# A nanobody against a bacterial plasmid stabilization protein

The surface this nanobody covers is largely helical, with a strand and the start of the chain at its edge, and it mixes hydrophobic side chains with charged ones. It belongs to a plasmid stabilization protein from bacteria. All structures and effects on binding here come from a structure prediction model, so they are presumably sensible guesses, but none is a measurement.

Target: MYKIILHKHVIKFYKKAVRDRQDRIEKAIADISENPYHGIHIKKLQGELSTMYRYRIGGVRILYEIHEEIKTVRIKVIESRGQVYK

Starting nanobody: QVQLVESGGGSVQAGGSLRLSCAASGYKKLILRMGWFRQAPGKEREGVAALQTIFGVTYYADSVKGRFTVSLDNAKNTVYLQMNSLKPEDTALYYCAAKDRPPGSDNIFLGFDYWGQGTQVTVSA

A model of the two together, with the target as the first chain:
């Protein structure tokens, strides 16, 4: 199990989201905490963001970094609408 | 194995206050929600208050809104229920519960996996 740390804007995004989106974000956080490296929704990013991972669910994507030494994931960004990445 | 230990129950006169505590330990998965439930004799158990532990969002039953406050101490993995303006109808056995599974599209008070043994709250007229 990985600890989760949230950026303040991620918390704000969650609080403004409708209930169904909140539930999907909670599922994402649970999946990331259990295994942040692998899953059907998870991909490692390339290029400038190559230190980051992406979790995609229901028209949103979640960007995060893994700090394995302290077994912690930092959730950096949640984005929605107008940008849907594979 | 997950263990939930409630404390802070007792007897109080109507209009009084009590603060319940629930300490969580032994978890291997991220606890996603913690909540308080109550059951009076001869009645079904009902949800009172719940907290989404990661984002800090709280939920309350209509019967306790404005009187009860749920909060979390992340450093101690302890959830609290501050109960103010207590009424005789608040008399019940109060349970702490926790959920470590991803949510469905269900009621916020459904799907709790782990339960404490309960702490009695008695409010006299």
């Amino acid at each position: 199990m990985y600890k989760i740390i949230l950026h303040k804007h991620v918390i704000k995004f969650y609080k403004k989201a409708v209930r169904d989106r909140q539930d999907r974000i909670e599922k994402a956080i649970a999946d990331i905490s259990e295994n942040p490296y692998h899953g059907i929704h998870i991909k490692k990013l390339q290029g400038e963001l190559s230190t980051m991972y992406r979790y995609r669910i229901g028209g949103v994507r979640i960007l995060y970094e893994i700090h394995e030494e302290i077994k912690t994931v930092r959730i950096k960004v949640i984005e929605s609408r107008g940008q849907v990445y594979k | 194995q997950v263990q939930l230990v409630e404390s802070g129950g007792g007897s109080v006169q109507a209009g009084g206050s009590l603060r319940l505590s629930c300490a969580a330990s032994g978890y291997k998965k991220l606890i996603l929600r913690m909540g308080w439930f109550r059951q009076a004799p001869g009645k079904e158990r009902e949800g009172v208050a719940a907290l989404q532990t990661i984002f800090g969002v709280t939920y309350y039953a209509d019967s306790v809104k404005g009187r009860f406050t749920v909060s979390l101490d992340n450093a101690k993995n302890t959830v609290y229920l501050q109960m103010n303006s207590l009424k005789p109808e608040d008399t019940a056995l109060y349970y702490c519960a926790a959920k470590d599974r991803p949510p469905g599209s269900d009621n916020i008070f459904l799907g709790f996996d782990y339960w404490g043994q309960g702490t009695q709250v008695t409010v006299s007229a």

Numbering runs sequentially along each chain, without an antibody scheme, and CDR1, CDR2 and CDR3 are the binder's variable loops. Each step edits the baseline, the best design so far, and an edit is carried forward only when it makes a new baseline.

## CDR2 against the strand and helices

Problem 1. The binder's Ile54 rests against the target's Leu6 and Ile29. What happens with valine in place of Ile54?

Solution. The variant is a better predicted binder and becomes the baseline. Valine reaches the same residues with one carbon fewer, so the contacts do not explain the gain, though a smaller side chain may fit more easily.

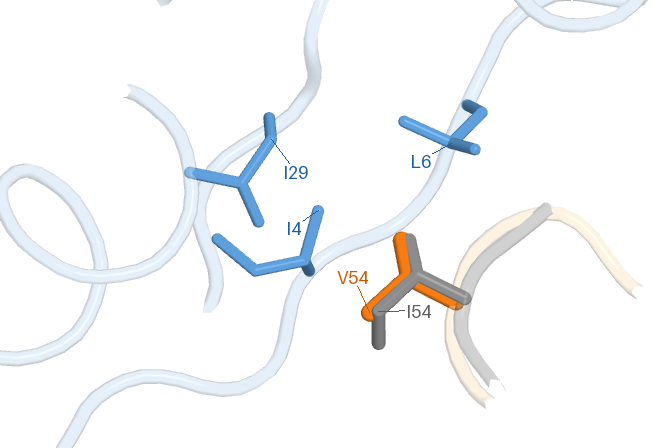
Valine (orange) in place of Ile54 (gray), with the target's Ile4, Leu6 and Ile29 in blue. Each close-up shows one of several predicted models, with close polar atoms joined by dashes; the discussion ignores those that don't recur across predictions.

Problem 2. The binder's Gln52 lies against the target's Glu26. How does asparagine in place of Gln52 fare?

Solution. It is expected to hurt, even though asparagine forms hydrogen bonds to the target's Tyr14 and Glu26. Those bonds may not repay the cost of stripping water from polar groups and losing glutamine's packing.

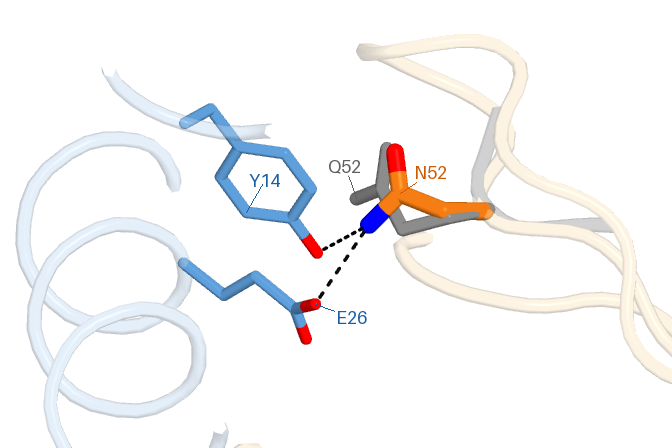
Asparagine in place of Gln52, with the target's Tyr14 and Glu26.

## The later part of CDR3

Problem 3. The binder's Leu110 has no lasting contact with the target. Does aspartate in place of Leu110 matter?

Solution. Predicted binding stays about level. Aspartate also stays clear of the target, which probably explains the tolerance, while the binder's Val54 picks up the target's Ile4.

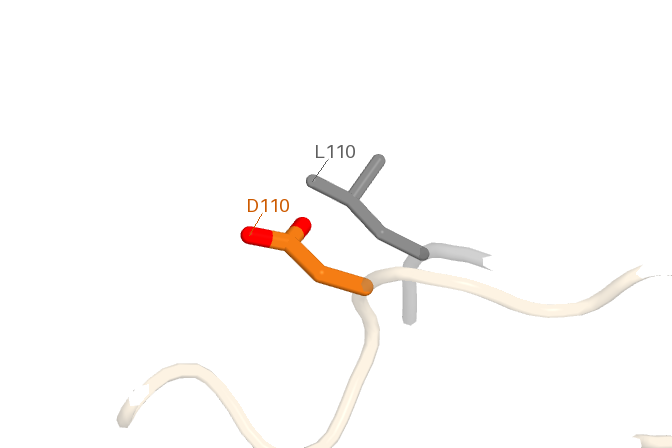
Aspartate in place of Leu110, with no target residue near enough to draw.

## The start of CDR3

Problem 4. The binder's Lys99 likewise has no steady partner on the target. What comes of arginine in place of Lys99?

Solution. The prediction hardly moves, so lysine stays. Arginine keeps the positive charge and finds no partner either. Elsewhere, the binder's Leu32 loses touch with the target's Ala30.

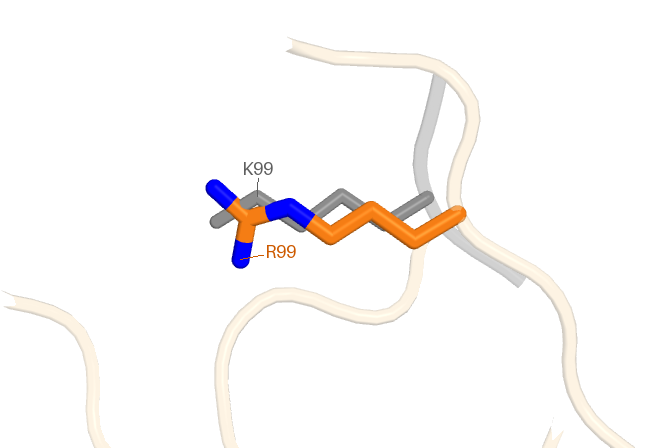
Arginine in place of Lys99, with no target residue close enough to show.

## CDR2 and the hydrophobic patch

Problem 5. The binder's Phe55 sits among the target's Leu6, Tyr14, Ile25 and Ile29. How does isoleucine in place of Phe55 compare?

Solution. It gives a poorer predicted binder. Isoleucine keeps the other partners but misses Ile25, suggesting that it cannot fill the space as the flat ring does. New contacts elsewhere, from the binder's Leu30, Gln52 and Val54, do not make up for it.

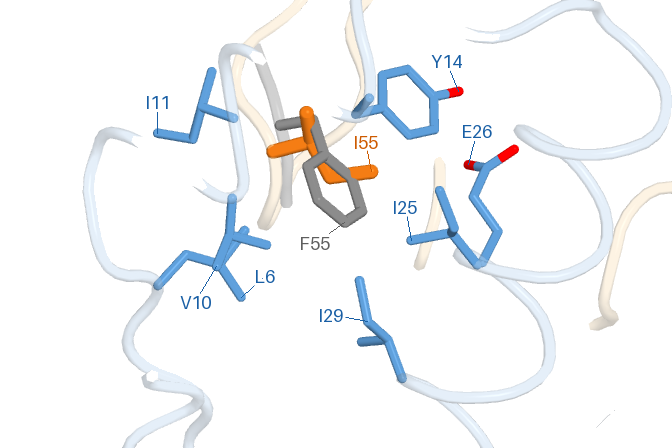
Isoleucine in place of Phe55, with target residues including Leu6, Tyr14, Ile25 and Ile29.

Problem 6. With the same ring and the same target neighbors as the starting point, what about proline in place of Phe55?

Solution. This is expected to hurt badly, and the binder can no longer be placed with confidence. Proline has little reach and restricts the backbone, so it may both empty the patch and distort the loop.

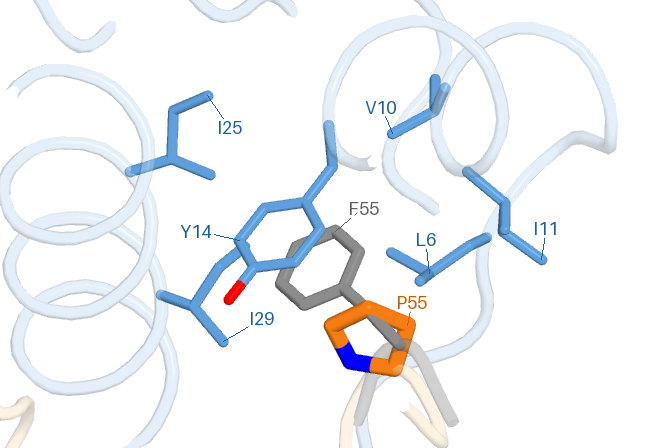
Proline in place of Phe55, laid onto the earlier pose, with target residues including Leu6, Tyr14 and Ile25.

## CDR1 and CDR3 along the helical face

Problem 7. The binder's Arg33 forms a salt bridge with the target's Glu26 and lies near the target's Arg19, a like charge. What follows from alanine in place of Arg33?

Solution. The edit is expected to help, and it enters the baseline. Alanine makes no steady contact, but its neighbors shift. The binder's Leu32 moves from the target's Ala30 to Glu26, binder residues Leu30 and Gln52 gain the target's Ile29 and Tyr14 respectively, and the binder's Val54 loses the target's Leu6. Relief from repulsion or crowding plausibly outweighs the lost salt bridge.

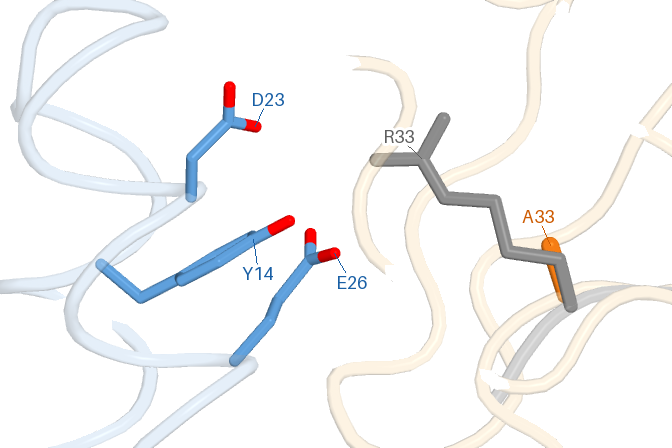
Alanine in place of Arg33, with the target's Tyr14, Asp23 and Glu26.

Problem 8. The binder's Leu30 now leans on the target's Ile29 and Ser33. What does proline in place of Leu30 do?

Solution. The result is a far poorer predicted binder, with no reliable placement on the target. Proline removes leucine's hydrophobic reach and a backbone hydrogen bond donor, and either loss could unsettle CDR1.

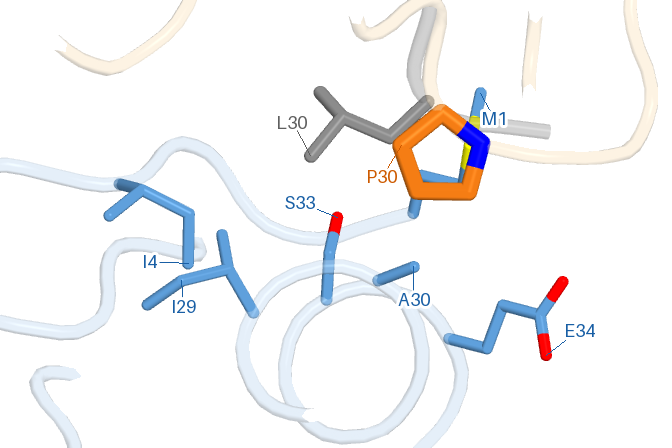
Proline in place of Leu30, with target residues including Ile29, Ala30 and Ser33.

Problem 9. The binder's Lys99 still lacks a steady target contact. On the present baseline, how does arginine in place of Lys99 fare?

Solution. This time it yields a better predicted binder, the new baseline. Arginine forms a salt bridge with the target's Glu26. The binder's Val54 regains the target's Leu6, while the contacts that binder residues Leu30 and Gln52 gained in step 7 lapse. The only difference from step 4 is alanine at binder position 33, so removing Arg33 probably frees Glu26 for a new partner. An edit's value can depend on its neighbors.

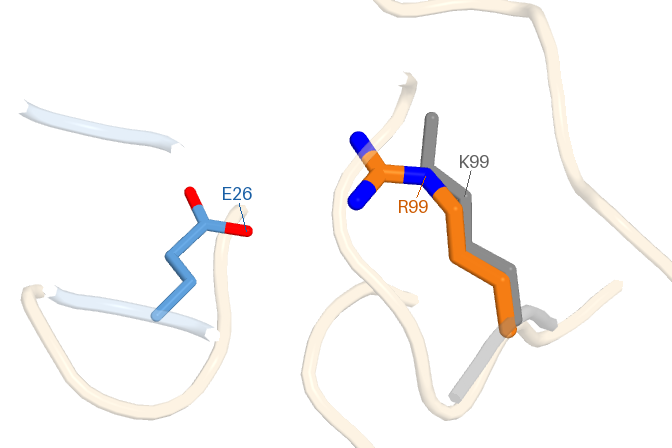
Arginine in place of Lys99, with the target's Glu26.

## Around the target's Tyr14 and Arg19

Problem 10. In this baseline, the binder's Phe55 touches the target's Leu6, Ile11, Tyr14, Ile25 and Ile29. What is the effect of methionine in place of Phe55?

Solution. Methionine is expected to hurt. Like isoleucine, it loses Ile25 and keeps the rest. Hydrophobic character alone seems insufficient without the ring's shape.

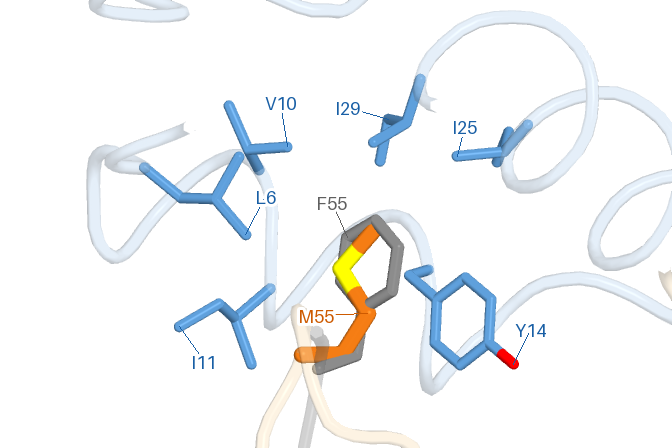
Methionine in place of Phe55, with target residues including Ile11, Tyr14 and Ile25.

Problem 11. The binder's Ile108, in CDR3, only grazes the target's Arg19. What happens with tryptophan in place of Ile108?

Solution. The design becomes a poorer predicted binder. Tryptophan does settle against Arg19, and aromatic rings often pair well with arginine, so the contacts leave the loss unexplained. Its bulk may strain the loop.

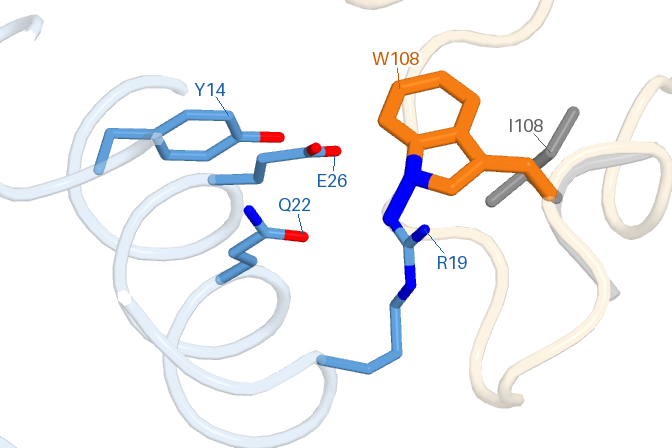
Tryptophan in place of Ile108, with the target's Tyr14, Arg19, Gln22 and Glu26.

Problem 12. The binder's Tyr59, in CDR2, brushes the target's Tyr14, Arg19 and Gln22. How does aspartate in place of Tyr59 perform?

Solution. It is expected to hurt. Aspartate makes no steady target contact, not even with the oppositely charged Arg19. It is probably too short, and it gives up the light cover that the ring provides.

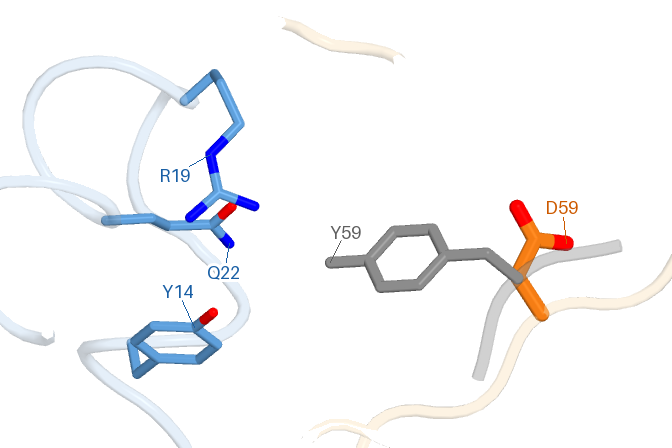
Aspartate in place of Tyr59, with the target's Tyr14, Arg19 and Gln22.

## CDR1 near the target's first residue

Problem 13. The binder's Lys29 just reaches the target's Met1. What comes of methionine in place of Lys29?

Solution. Predicted binding is essentially unchanged. The new side chain only skims the target's Met1 and Glu34, so this position seems too peripheral for its charge to matter much.

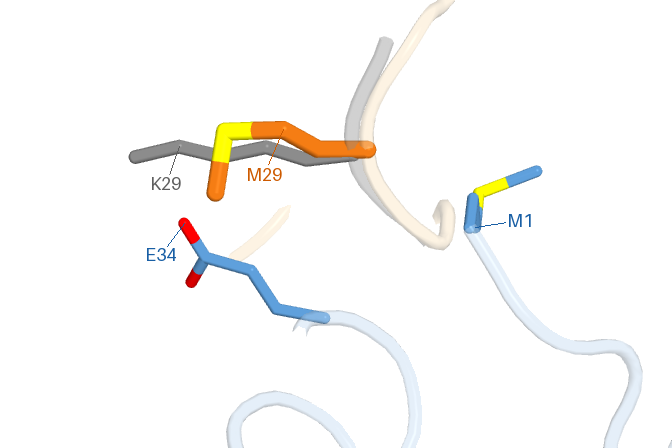
Methionine in place of Lys29, with the target's Met1 and Glu34.

Problem 14. The binder's Tyr27 rests on the target's Met1. What about tryptophan in place of Tyr27?

Solution. The two designs are about even as predicted binders. Tryptophan loses steady contact with Met1, while the binder's Leu30 regains the target's Ile29. Either these changes offset each other or the Met1 contact is worth little.

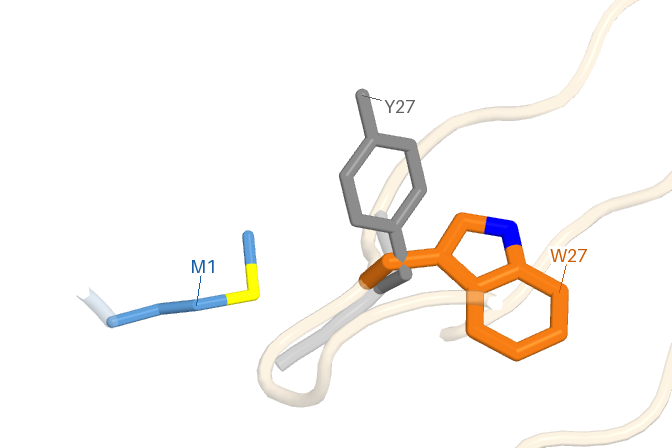
Tryptophan in place of Tyr27, with the target's Met1.

## The tip of CDR2

Problem 15. The binder's Val54 now lies against the target's Leu6. How does methionine in place of Val54 compare?

Solution. A poorer predicted binder results. Methionine touches the target's Ile4 as well as Leu6, and the binder's Tyr59 gains a hydrogen bond to the target's Arg19. Since valine also outdoes isoleucine, this position seems to favor compactness over extra contacts.

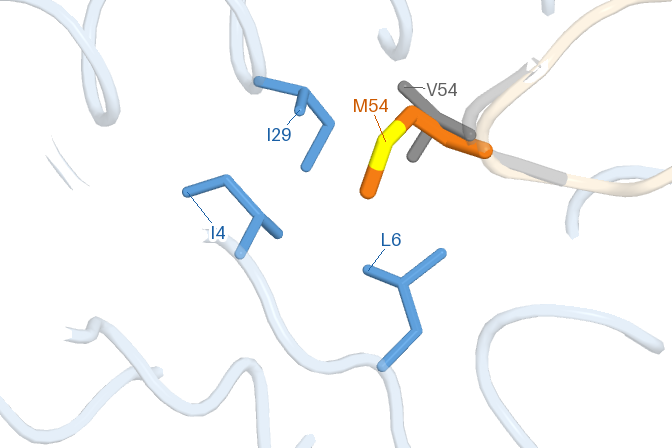
Methionine in place of Val54, with the target's Ile4, Leu6 and Ile29.

Problem 16. The binder's Phe55 still meets the target's Leu6, Ile11, Tyr14, Ile25 and Ile29. What follows from tryptophan in place of Phe55?

Solution. The edit is expected to hurt severely. Tryptophan keeps all those partners and adds the target's Val10. However, the binder's Val57 leaves the target's Tyr14, and the binder's Gln52 trades its packing on the target's Glu26 for hydrogen bonds to Glu26 and Tyr14, also lying against the latter. The larger ring probably pushes the loop out of its preferred fit.

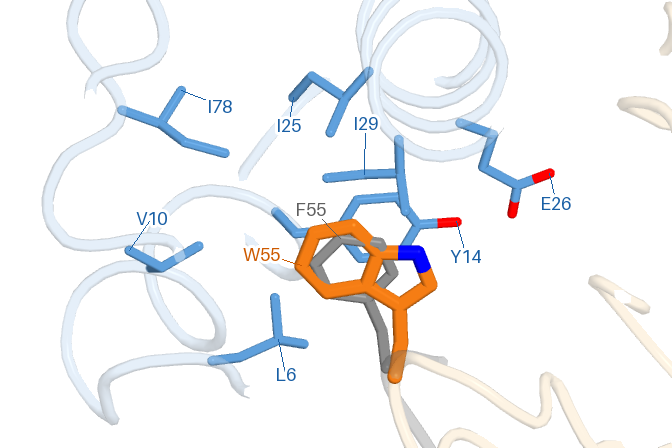
Tryptophan in place of Phe55, with target residues including Val10, Tyr14, Ile25 and Glu26.

Problem 17. Starting again from phenylalanine in that same patch, what does glutamine in place of Phe55 do?

Solution. It makes a much poorer predicted binder, whose position on the target is uncertain. A polar amide is probably costly to bury among hydrophobic side chains, and it lacks the ring's shape.

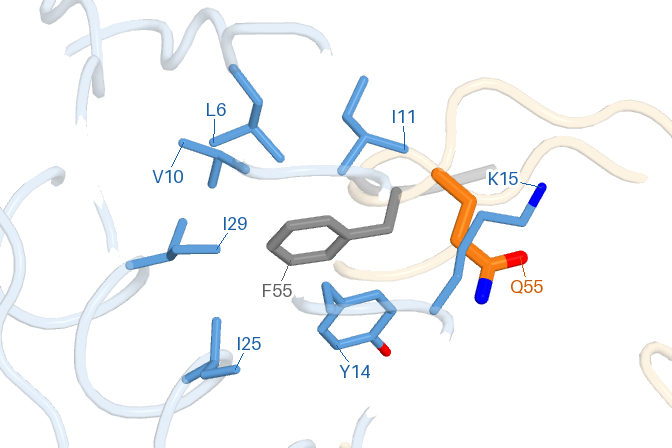
Glutamine in place of Phe55, with target residues including Leu6, Ile11, Tyr14 and Ile25.

## The middle of CDR3

Problem 18. The binder's Ser105 lightly touches the target's Arg19 and Asp23. What happens with tyrosine in place of Ser105?

Solution. Tyrosine is expected to hurt. It touches the same residues just as faintly, while the binder's Leu32 loses the target's Glu26 and the binder's Pro103 loses the target's Arg19. The added bulk appears to disturb nearby packing for no return.

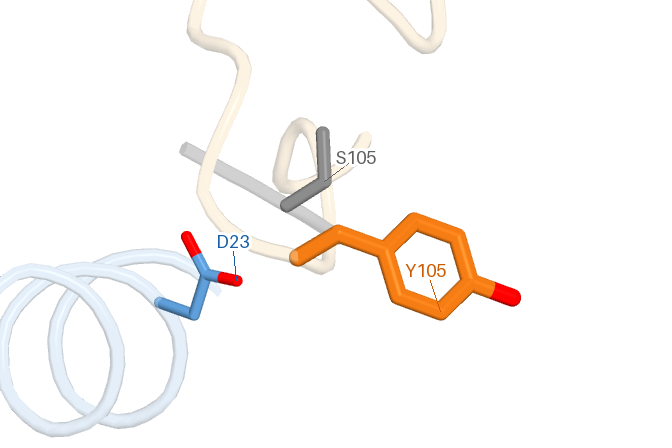
Tyrosine in place of Ser105, with the target's Asp23.

## What this target wants from a binder

The best design is the baseline from step 9, with valine in place of Ile54, alanine in place of Arg33 and arginine in place of Lys99. It is a far better predicted binder than the start, and its interface is modelled with confidence.

Final nanobody: QVQLVESGGGSVQAGGSLRLSCAASGYKKLILAMGWFRQAPGKEREGVAALQTVFGVTYYADSVKGRFTVSLDNAKNTVYLQMNSLKPEDTALYYCAARDRPPGSDNIFLGFDYWGQGTQVTVSA

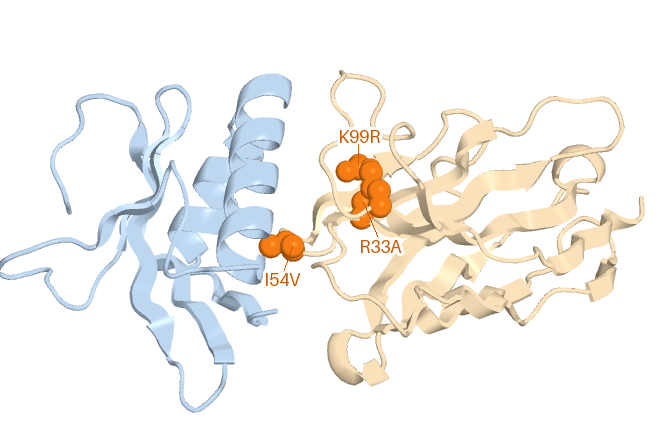
The whole final complex, with the target pale blue, the binder pale orange and the side chains that differ from the start as orange spheres.

Above all, the predictions favor phenylalanine at binder position 55, against the target's Leu6, Ile11, Tyr14, Ile25 and Ile29. Every replacement tried there does worse, whether smaller, larger, more flexible or polar. Beside it they favor compact valine at 54, glutamine over asparagine at 52 and tyrosine over aspartate at 59. The binder's Val57, never varied, covers the target's Tyr14 and Lys15.

On the charged side, they favor a small residue at binder position 33 together with arginine at 99, which pairs with the target's Glu26. The binder's Leu30 and Leu32 lie on the target's Ser33 and Glu26. The binder's Pro102, Pro103, Gly104 and Asp106, also never varied, cover the target's Arg19, Asp23, Glu26 and Lys27.

Binder positions 27, 29 and 110 tolerate the edits tried. The predictions argue against proline at binder positions 30 and 55, against bulky rings at 105 and 108, and against assuming that more contacts make a better design.